Engineer: The target is a DUF6415 family natural product biosynthesis protein from Streptomyces: MQQPTEPHHAGEATGRSALIEEALSACHDLPSVEQLARLDALLRADIVEVARIVQEQLKQLPPRSVDWYARRRTLLDTQEALAEPLRDTPLAAAIGVAELGRRLRELDGYARGER

The starting nanobody, numbered sequentially, is: QVQLVETGGGLVQAGGSLRLSCAASGNIFRYYAMGWFRQAPGKQRELVAAITVIGMTDYADSVKGRFTISRDNTKGSVYLQMNSLKPEDTAVYYCAAGRWGPRSYTVEYWGRGTQVTVSS

In silico complex, binder last:
């Protein structure tokens, strides 16, 4: 019996998925400096919110388990990425925005239980 | 211009508690790790505790289990709860803001400092 999938919308233009997709495309699309600054701010705000969820998961996991190491590594990579400010040139800014997109995507996967 | 303003220092007897607060102006809280450093007379300034933008914490070995750093993003404040204080904790405590990575912490802004004195 074939059941239609839930009306979930992979790649849809709402919420966090749309923000992640836009960030990951930044090096291809080369949006304006103003758009890159907007993306940077939105990404950093979402990363802080989602990272708190992943940190709470980390507290509930056995230390040094596979799942514990994976989340800890993701959080450390995220901390390193956040330490870099938005750069002044369009390509450098796009590289940074794309990196923040990858961090948020990975965090979101853990936060939603998909990893 | 960024300013860091510490409050909560003072004189306390050994075994007592103090809570230091640091208010940060501007948008600094969004992008910066926050920390507390201390400097005792005749000694180098040392990191006491730090908290990153995402809330990861680190402590000097000498204060683990006694001190707790926290941040309140709504108020733009960072706190240091200091319990079980010892005379060795006597120092000027500085709030700091900077970029915190796994390999280094680069302080970009310092507060003026607040004196903590622990008597026996």
């Amino acid at each position: 019996m074939q059941q239609p999938t839930e009306p979930h919308h992979a790649g849809e233009a709402t919420g966090r998925s749309a923000l992640i997709e836009e960030a990951l495309s930044a090096c291809h699309d080369l949006p304006s400096v103003e758009q890159l600054a907007r993306l940077d701010a939105l990404l950093r705000a979402d990363i802080v919110e989602v990272a708190r969820i992943v940190q709470e998961q980390l507290k509930q996991l056995p230390p040094r388990s596979v799942d514990w190491y994976a989340r800890r590594r993701t959080l450390l990579d995220t901390q390193e990425a956040l330490a870099e400010p938005l750069r002044d040139t369009p390509l450098a800014a796009a590289i940074g925005v794309a990196e923040l997109g990858r961090r948020l995507r990975e965090l979101d996967g853990y936060a939603r239980g998909e990893r | 211009q960024v300013q860091l303003v510490e409050t909560g220092g003072g004189l306390v007897q050994a075994g007592g508690s103090l809570r230091l607060s640091c208010a940060a102006s501007g948008n600094i809280f969004r992008y910066y790790a926050m920390g507390w450093f201390r400097q005792a007379p005749g000694k180098q300034r040392e990191l006491v505790a730090a908290i990153t933008v995402i809330g990861m914490t680190d402590y000097a070995d000498s204060v683990k289990g006694r001190f707790t750093i926290s941040r309140d993003n709504t108020k733009g404040s960072v706190y240091l709860q200091m319990n079980s204080l010892k005379p060795e904790d006597t120092a000027v405590y500085y709030c700091a803001a900077g970029r915190w990575g796994p390999r280094s912490y680069t302080v970009e802004y310092w507060g003026r400092g607040t004196q903590v004195t622990v008597s026996s």

How does it sit?

Analyst: Mostly against target helices, through CDR2. The binder's Ile54 nestles against the target's Val48, Ala51 and Leu75, and its backbone hydrogen-bonds to Gln55. Binder Met56 lies on target Leu75 and Leu76, Thr52 on target Gln79, and CDR1's Tyr31 on target Arg44. All structures and changes in binding here are computed, not measured.

Engineer: What about glutamate in place of the binder's Tyr31 and asparagine in place of Thr52?

Analyst: That mutant is predicted to bind far worse. The contacts with target Arg44 and Gln79 give way to an uncertain pose, and either substitution could be responsible.

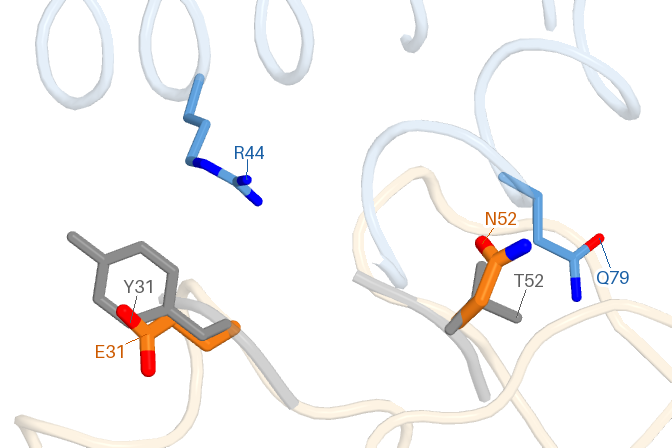
Glutamate 31 and asparagine 52 near Arg44 and Gln79, with old side chains gray, new ones orange and target residues blue. Dashes in these pictures mark polar contacts in a single prediction; only those that persist from model to model count as bonds in the text.

Engineer: Asparagine in place of Asp58, with glycine in place of Ser104?

Analyst: Predicted affinity falls sharply. Neither original residue touches the target consistently, and the mutant has no reliable pose, so contacts don't explain it.

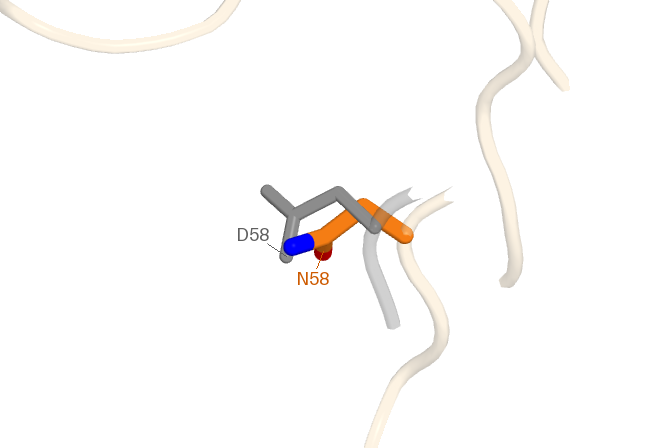
Asparagine in place of Asp58, with no target residue close enough to draw.

Engineer: Histidine in place of Val53 and asparagine in place of Gly55?

Analyst: The pair is predicted to be very harmful. Val53 grazes target Val48 and Leu82, and Gly55 grazes target Gln55. Larger polar groups may fit poorly here, though the mutant's placement is uncertain.

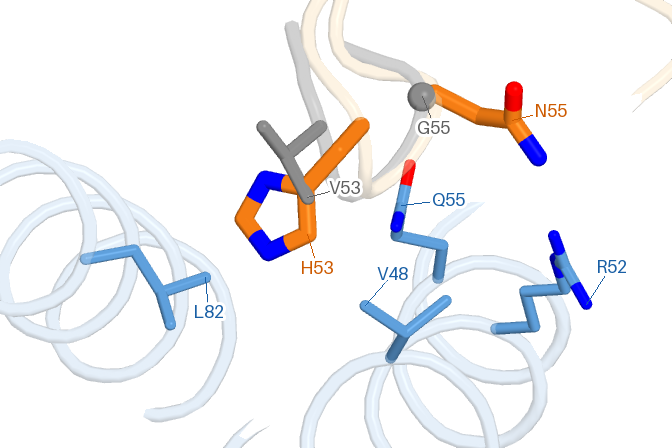
Histidine 53 and asparagine 55 overlaid on the baseline pose, near target Val48, Arg52, Gln55 and Leu82.

Engineer: Threonine in place of Tyr31, plus glutamate in place of Thr52?

Analyst: This is predicted to bind much worse. It removes the ring against target Arg44 and puts a charge by target Gln79, but with no dependable pose I can't separate the effects.

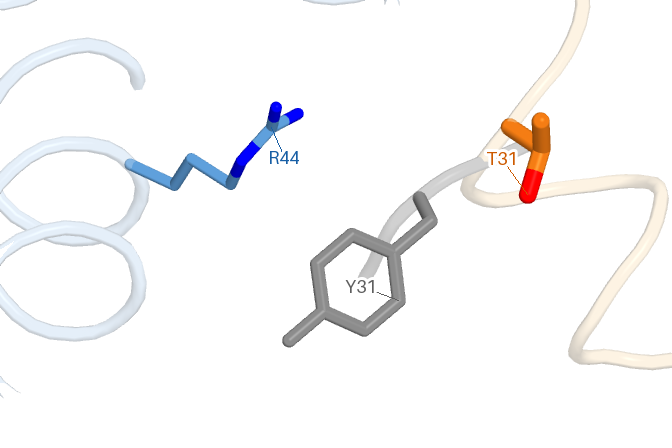
Threonine in place of Tyr31, beside target Arg44.

Engineer: Asparagine in place of Tyr31 and alanine in place of Val53?

Analyst: Predicted affinity falls. The pose is doubtful, but both side chains shrink, plausibly leaving less surface against target Arg44, Val48 and Leu82.

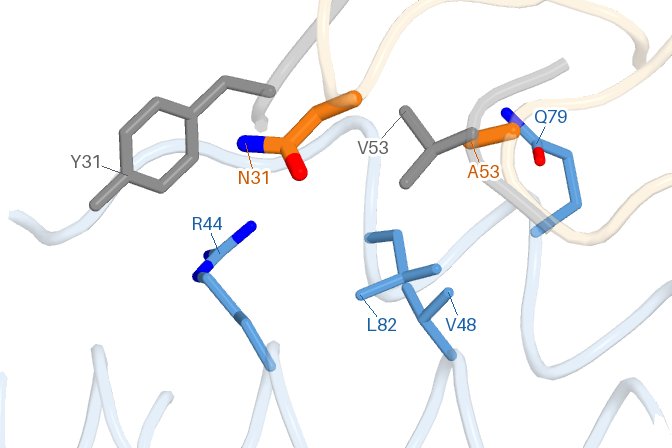
Asparagine 31 and alanine 53 near target Arg44, Val48, Gln79 and Leu82.

Engineer: How about glutamine in place of Ile54 and valine in place of Met56?

Analyst: The mutant is predicted to bind far worse, and has no settled position. Both originals cover nonpolar target surface around Leu75, which a polar amide and a shorter side chain probably suit less well.

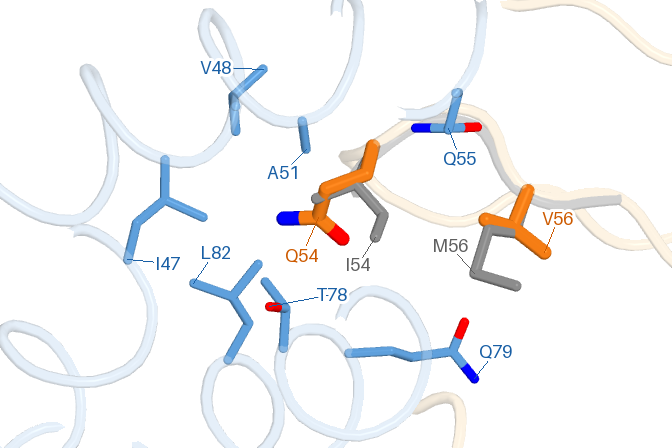
Glutamine 54 and valine 56 overlaid on the baseline pose, near target Val48, Ala51, Gln55 and Thr78.

Engineer: And methionine in place of Ile54, again with valine in place of Met56?

Analyst: Predicted affinity again drops steeply, with no trustworthy pose. Keeping 54 nonpolar is not enough. The shared valine may fall short of target Leu75 and Leu76, but no mutant isolates it.

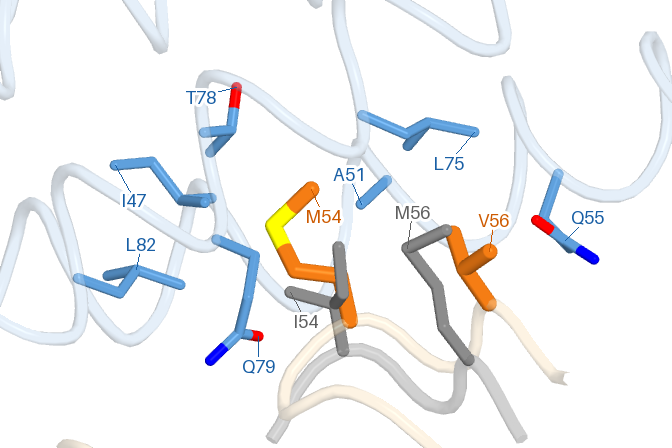
Methionine 54 and valine 56 near target Ala51, Gln55, Leu75 and Thr78.

Engineer: In CDR3, phenylalanine in place of Trp100 and glutamate in place of Pro102?

Analyst: This is predicted to bind better and becomes the baseline. Trp100 brushes target Gln79, whereas Phe100 makes no lasting contact. Pro102 skims target Glu80, while Glu102 lightly meets target Arg72, Arg73 and Leu76, where the arginines may welcome its charge. The binder's Met56 also gains a backbone hydrogen bond to target Gln55. Neither substitution can take sole credit.

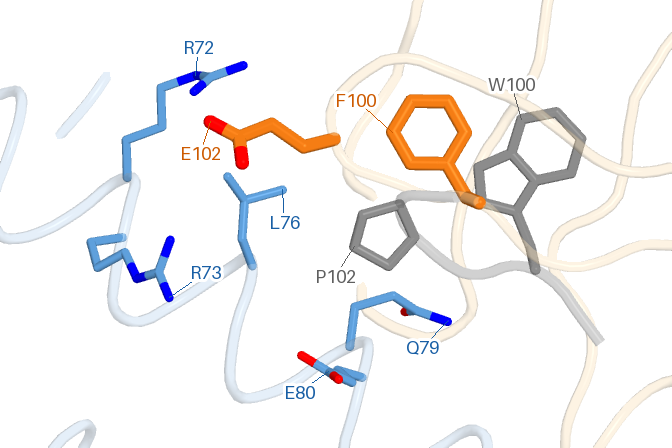
Glutamate 102 and phenylalanine 100 near target Arg72, Arg73, Leu76, Gln79 and Glu80.

Engineer: From there, valine in place of Ile54 and aspartate in place of Arg99?

Analyst: Together they are predicted to be very harmful, leaving the pose unresolved. Ile54 now rests on target Ala51, Leu75 and Thr78, and valine may underfill that space. Arg99 grazes target Ala83 and Glu84, and that glutamate could repel aspartate.

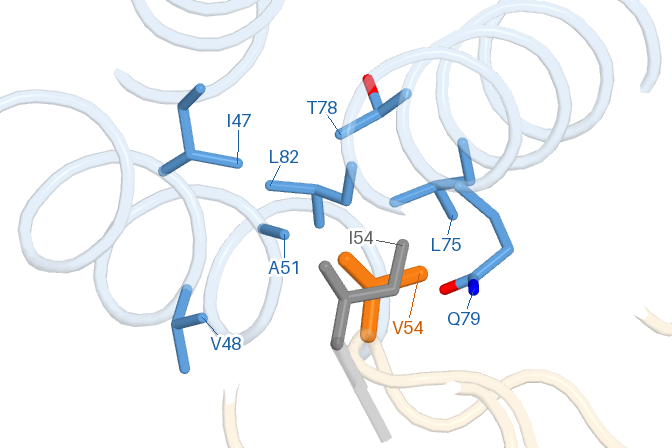
Valine in place of Ile54, near target Ala51, Leu75 and Thr78.

Engineer: Proline in place of Tyr31, also with valine in place of Ile54?

Analyst: Predicted affinity falls a long way, and no clear pose emerges. This baseline's Tyr31 spans target Arg44, Glu84 and Pro85, which proline is unlikely to match. Valine at 54 is again suspect, though never seen alone.

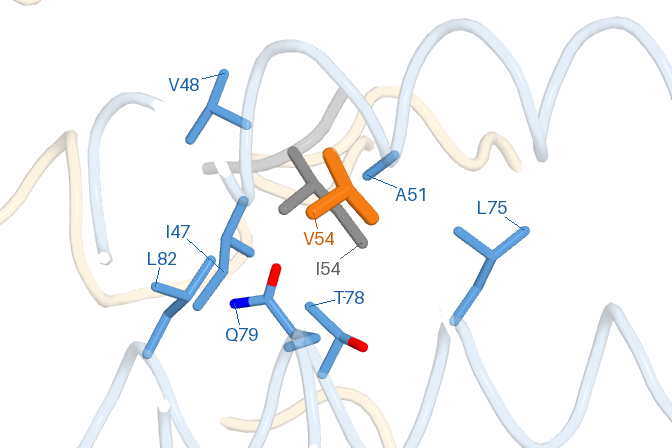
Valine in place of Ile54, among target Val48, Ala51, Leu75 and Leu82.

Engineer: Leucine in place of Tyr31 and aspartate in place of Glu102?

Analyst: They are predicted to be harmless, with no real gain, so the baseline stays. Leu31 gives up target Arg44 and Glu84 but lies against Ala83 and Pro85. Asp102 leaves the target's arginines and settles on Leu76. The new contacts may offset the lost ones.

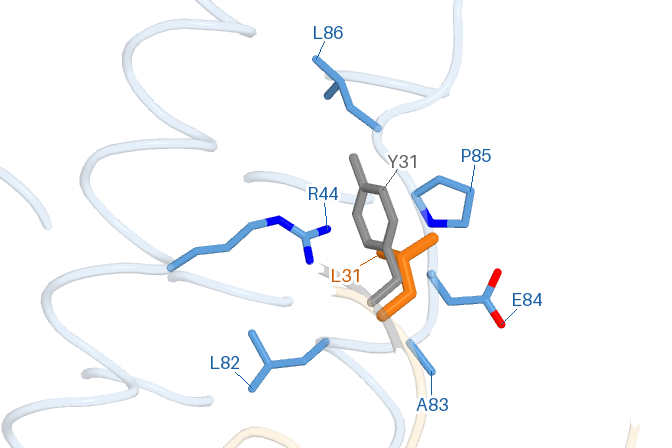
Leucine in place of Tyr31, near target Arg44, Ala83, Glu84 and Pro85.

Engineer: Lysine in place of Tyr31 and tyrosine in place of Ile54?

Analyst: Predicted affinity is about unchanged, and the baseline stands. Lys31 shifts to target Ala83 and Pro85, with a backbone hydrogen bond to Gln79. Tyr54 keeps isoleucine's nonpolar partners, adds target Gln79 and Leu82, and hydrogen-bonds to the backbone of Leu75 and Gln79. The binder's Tyr32, Ala33 and Arg99 gain contacts too. However, the hydrogen bonds from 54 and 56 to target Gln55 vanish, as does Val53's contact with target Leu82, so gains and losses may cancel.

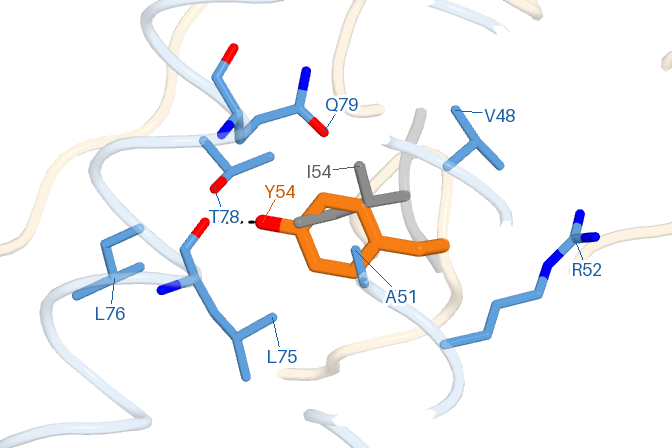
Tyrosine in place of Ile54, near target Ala51, Leu75, Thr78 and Gln79.

Engineer: Asparagine in place of Thr52 and isoleucine in place of Val53?

Analyst: This mutant is predicted to bind better and is the new baseline. Asn52 stays against target Gln79, though without threonine's hydrogen bond. Ile53 keeps valine's backbone hydrogen bond to Gln79 and its contacts with Gln79 and Leu82, while reaching target Ala83. That extra nonpolar reach may be what helps. Asparagine's acceptability here also casts suspicion on Glu31 in the first mutant, although the background differs.

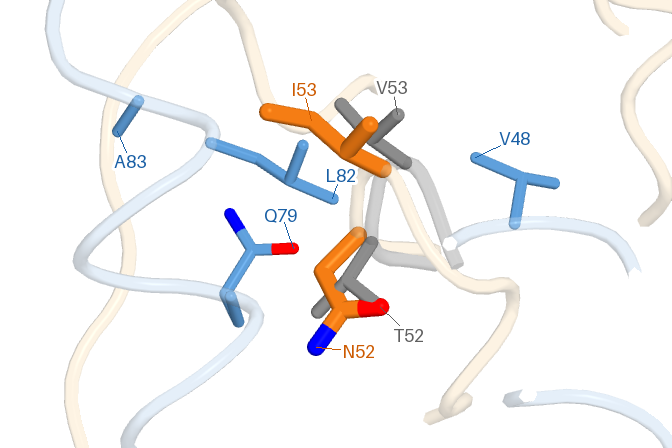
Isoleucine 53 and asparagine 52 near target Val48, Gln79, Leu82 and Ala83.

Engineer: Lysine in place of Arg30 and serine in place of Ala33?

Analyst: The pair is predicted to be helpful and is carried forward. Lys30 brushes target Arg44 and Leu82 just as arginine does, and Ser33 adds a faint contact with target Gln79. Such small differences don't really explain the gain.

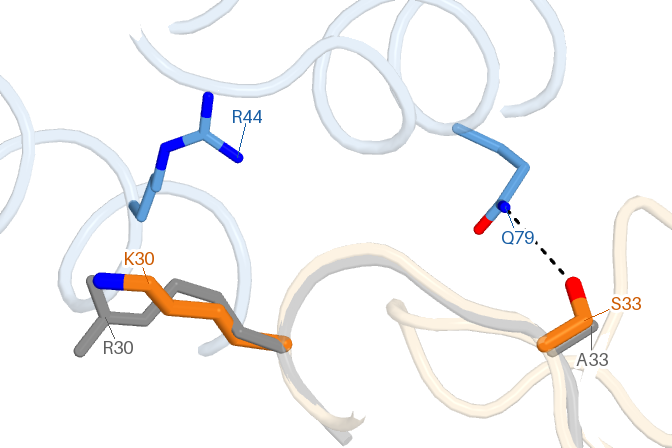
Lysine 30 and serine 33 near target Arg44 and Gln79.

Engineer: Valine in place of Asn52 and arginine in place of Gly101?

Analyst: Predicted affinity falls, so neither is kept. Val52 still lies against target Gln79, and Arg101 grazes target Glu80 and Glu84, where glycine makes no regular contact. Binder Ile54 gains a backbone hydrogen bond to Gln79, but Met56 loses target Leu76, which may cost more.

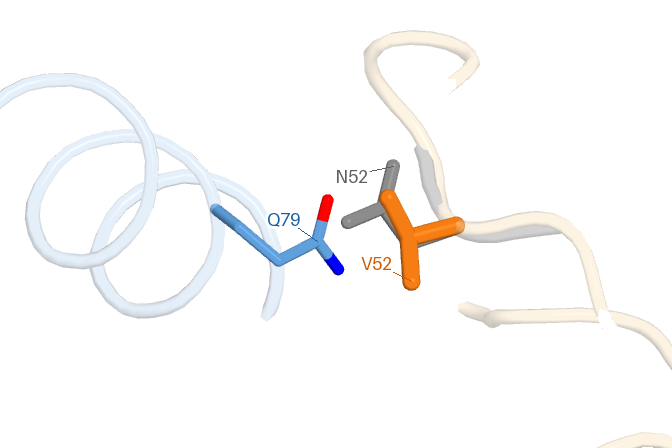
Valine in place of Asn52, beside target Gln79.

Engineer: Arginine in place of Tyr31 and aspartate in place of Gly55?

Analyst: This is predicted to bind far worse, even though Asp55 forms a salt bridge with target Arg52. Arg31 only skims target Ala83 and Pro85, losing tyrosine's broad contact. Replacing glycine, which just grazes target Gln55, may also strain the loop.

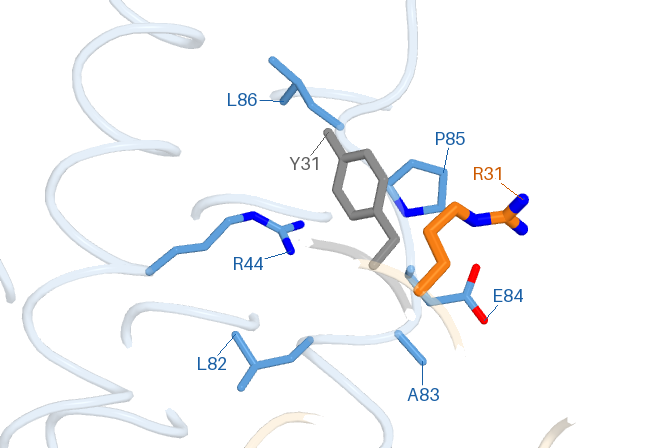
Arginine in place of Tyr31, near target Arg44, Ala83, Glu84 and Pro85.

Engineer: Asparagine in place of Asp58 and arginine in place of Gly101?

Analyst: Predicted affinity holds roughly level, and the baseline stays. Position 58 remains out of regular contact, while Arg101 forms a salt bridge with target Glu80 for no net benefit. This hints that Gly104 and Val52 are the likelier culprits in the earlier mutants sharing these substitutions.

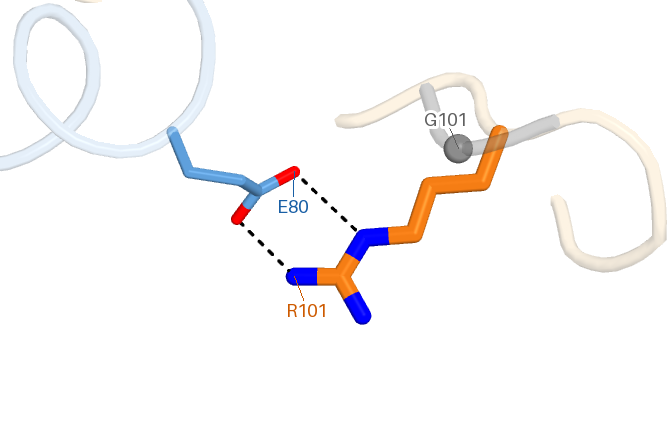
Arginine in place of Gly101, beside target Glu80.

Engineer: Which design comes out best overall?

Analyst: The one carrying Lys30, Ser33, Asn52, Ile53, Phe100 and Glu102, which has a confidently modelled interface and is predicted to bind far better than the start: QVQLVETGGGLVQAGGSLRLSCAASGNIFKYYSMGWFRQAPGKQRELVAAINIIGMTDYADSVKGRFTISRDNTKGSVYLQMNSLKPEDTAVYYCAAGRFGERSYTVEYWGRGTQVTVSS

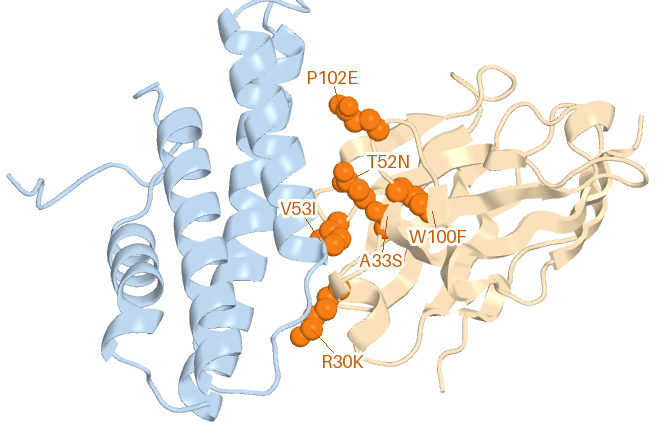
The final complex, with the target pale blue, the binder pale orange and side chains that differ from the start as orange spheres.

Engineer: So what does this target want from a binder?

Analyst: The predictions favor a nonpolar CDR2 core: Ile53 against target Gln79, Leu82 and Ala83, Ile54 against Ala51 and Leu75, and Met56 across Leu75 and Leu76. Backbone hydrogen bonds link 53 to target Gln79 and 54 to target Gln55, with polar Asn52 alongside Gln79. Binder Tyr31 covers target Arg44, Glu84 and Pro85. Leucine or lysine at 31, and tyrosine at 54, appear tolerable in the pairs examined.

They also favor complementary charges in CDR3. Arg99 forms a salt bridge with target Glu84 and a hydrogen bond to Ala83's backbone, while Glu102 pairs with target Arg72 and rests on Leu76.

With the caution that every substitution comes paired, the predictions argue against shrinking binder positions 53, 54 or 56, replacing Gly55, reversing the charge at 99, or putting small polar or acidic residues at 31. An extra salt bridge does not guarantee better predicted binding, especially when nonpolar contact is lost with it.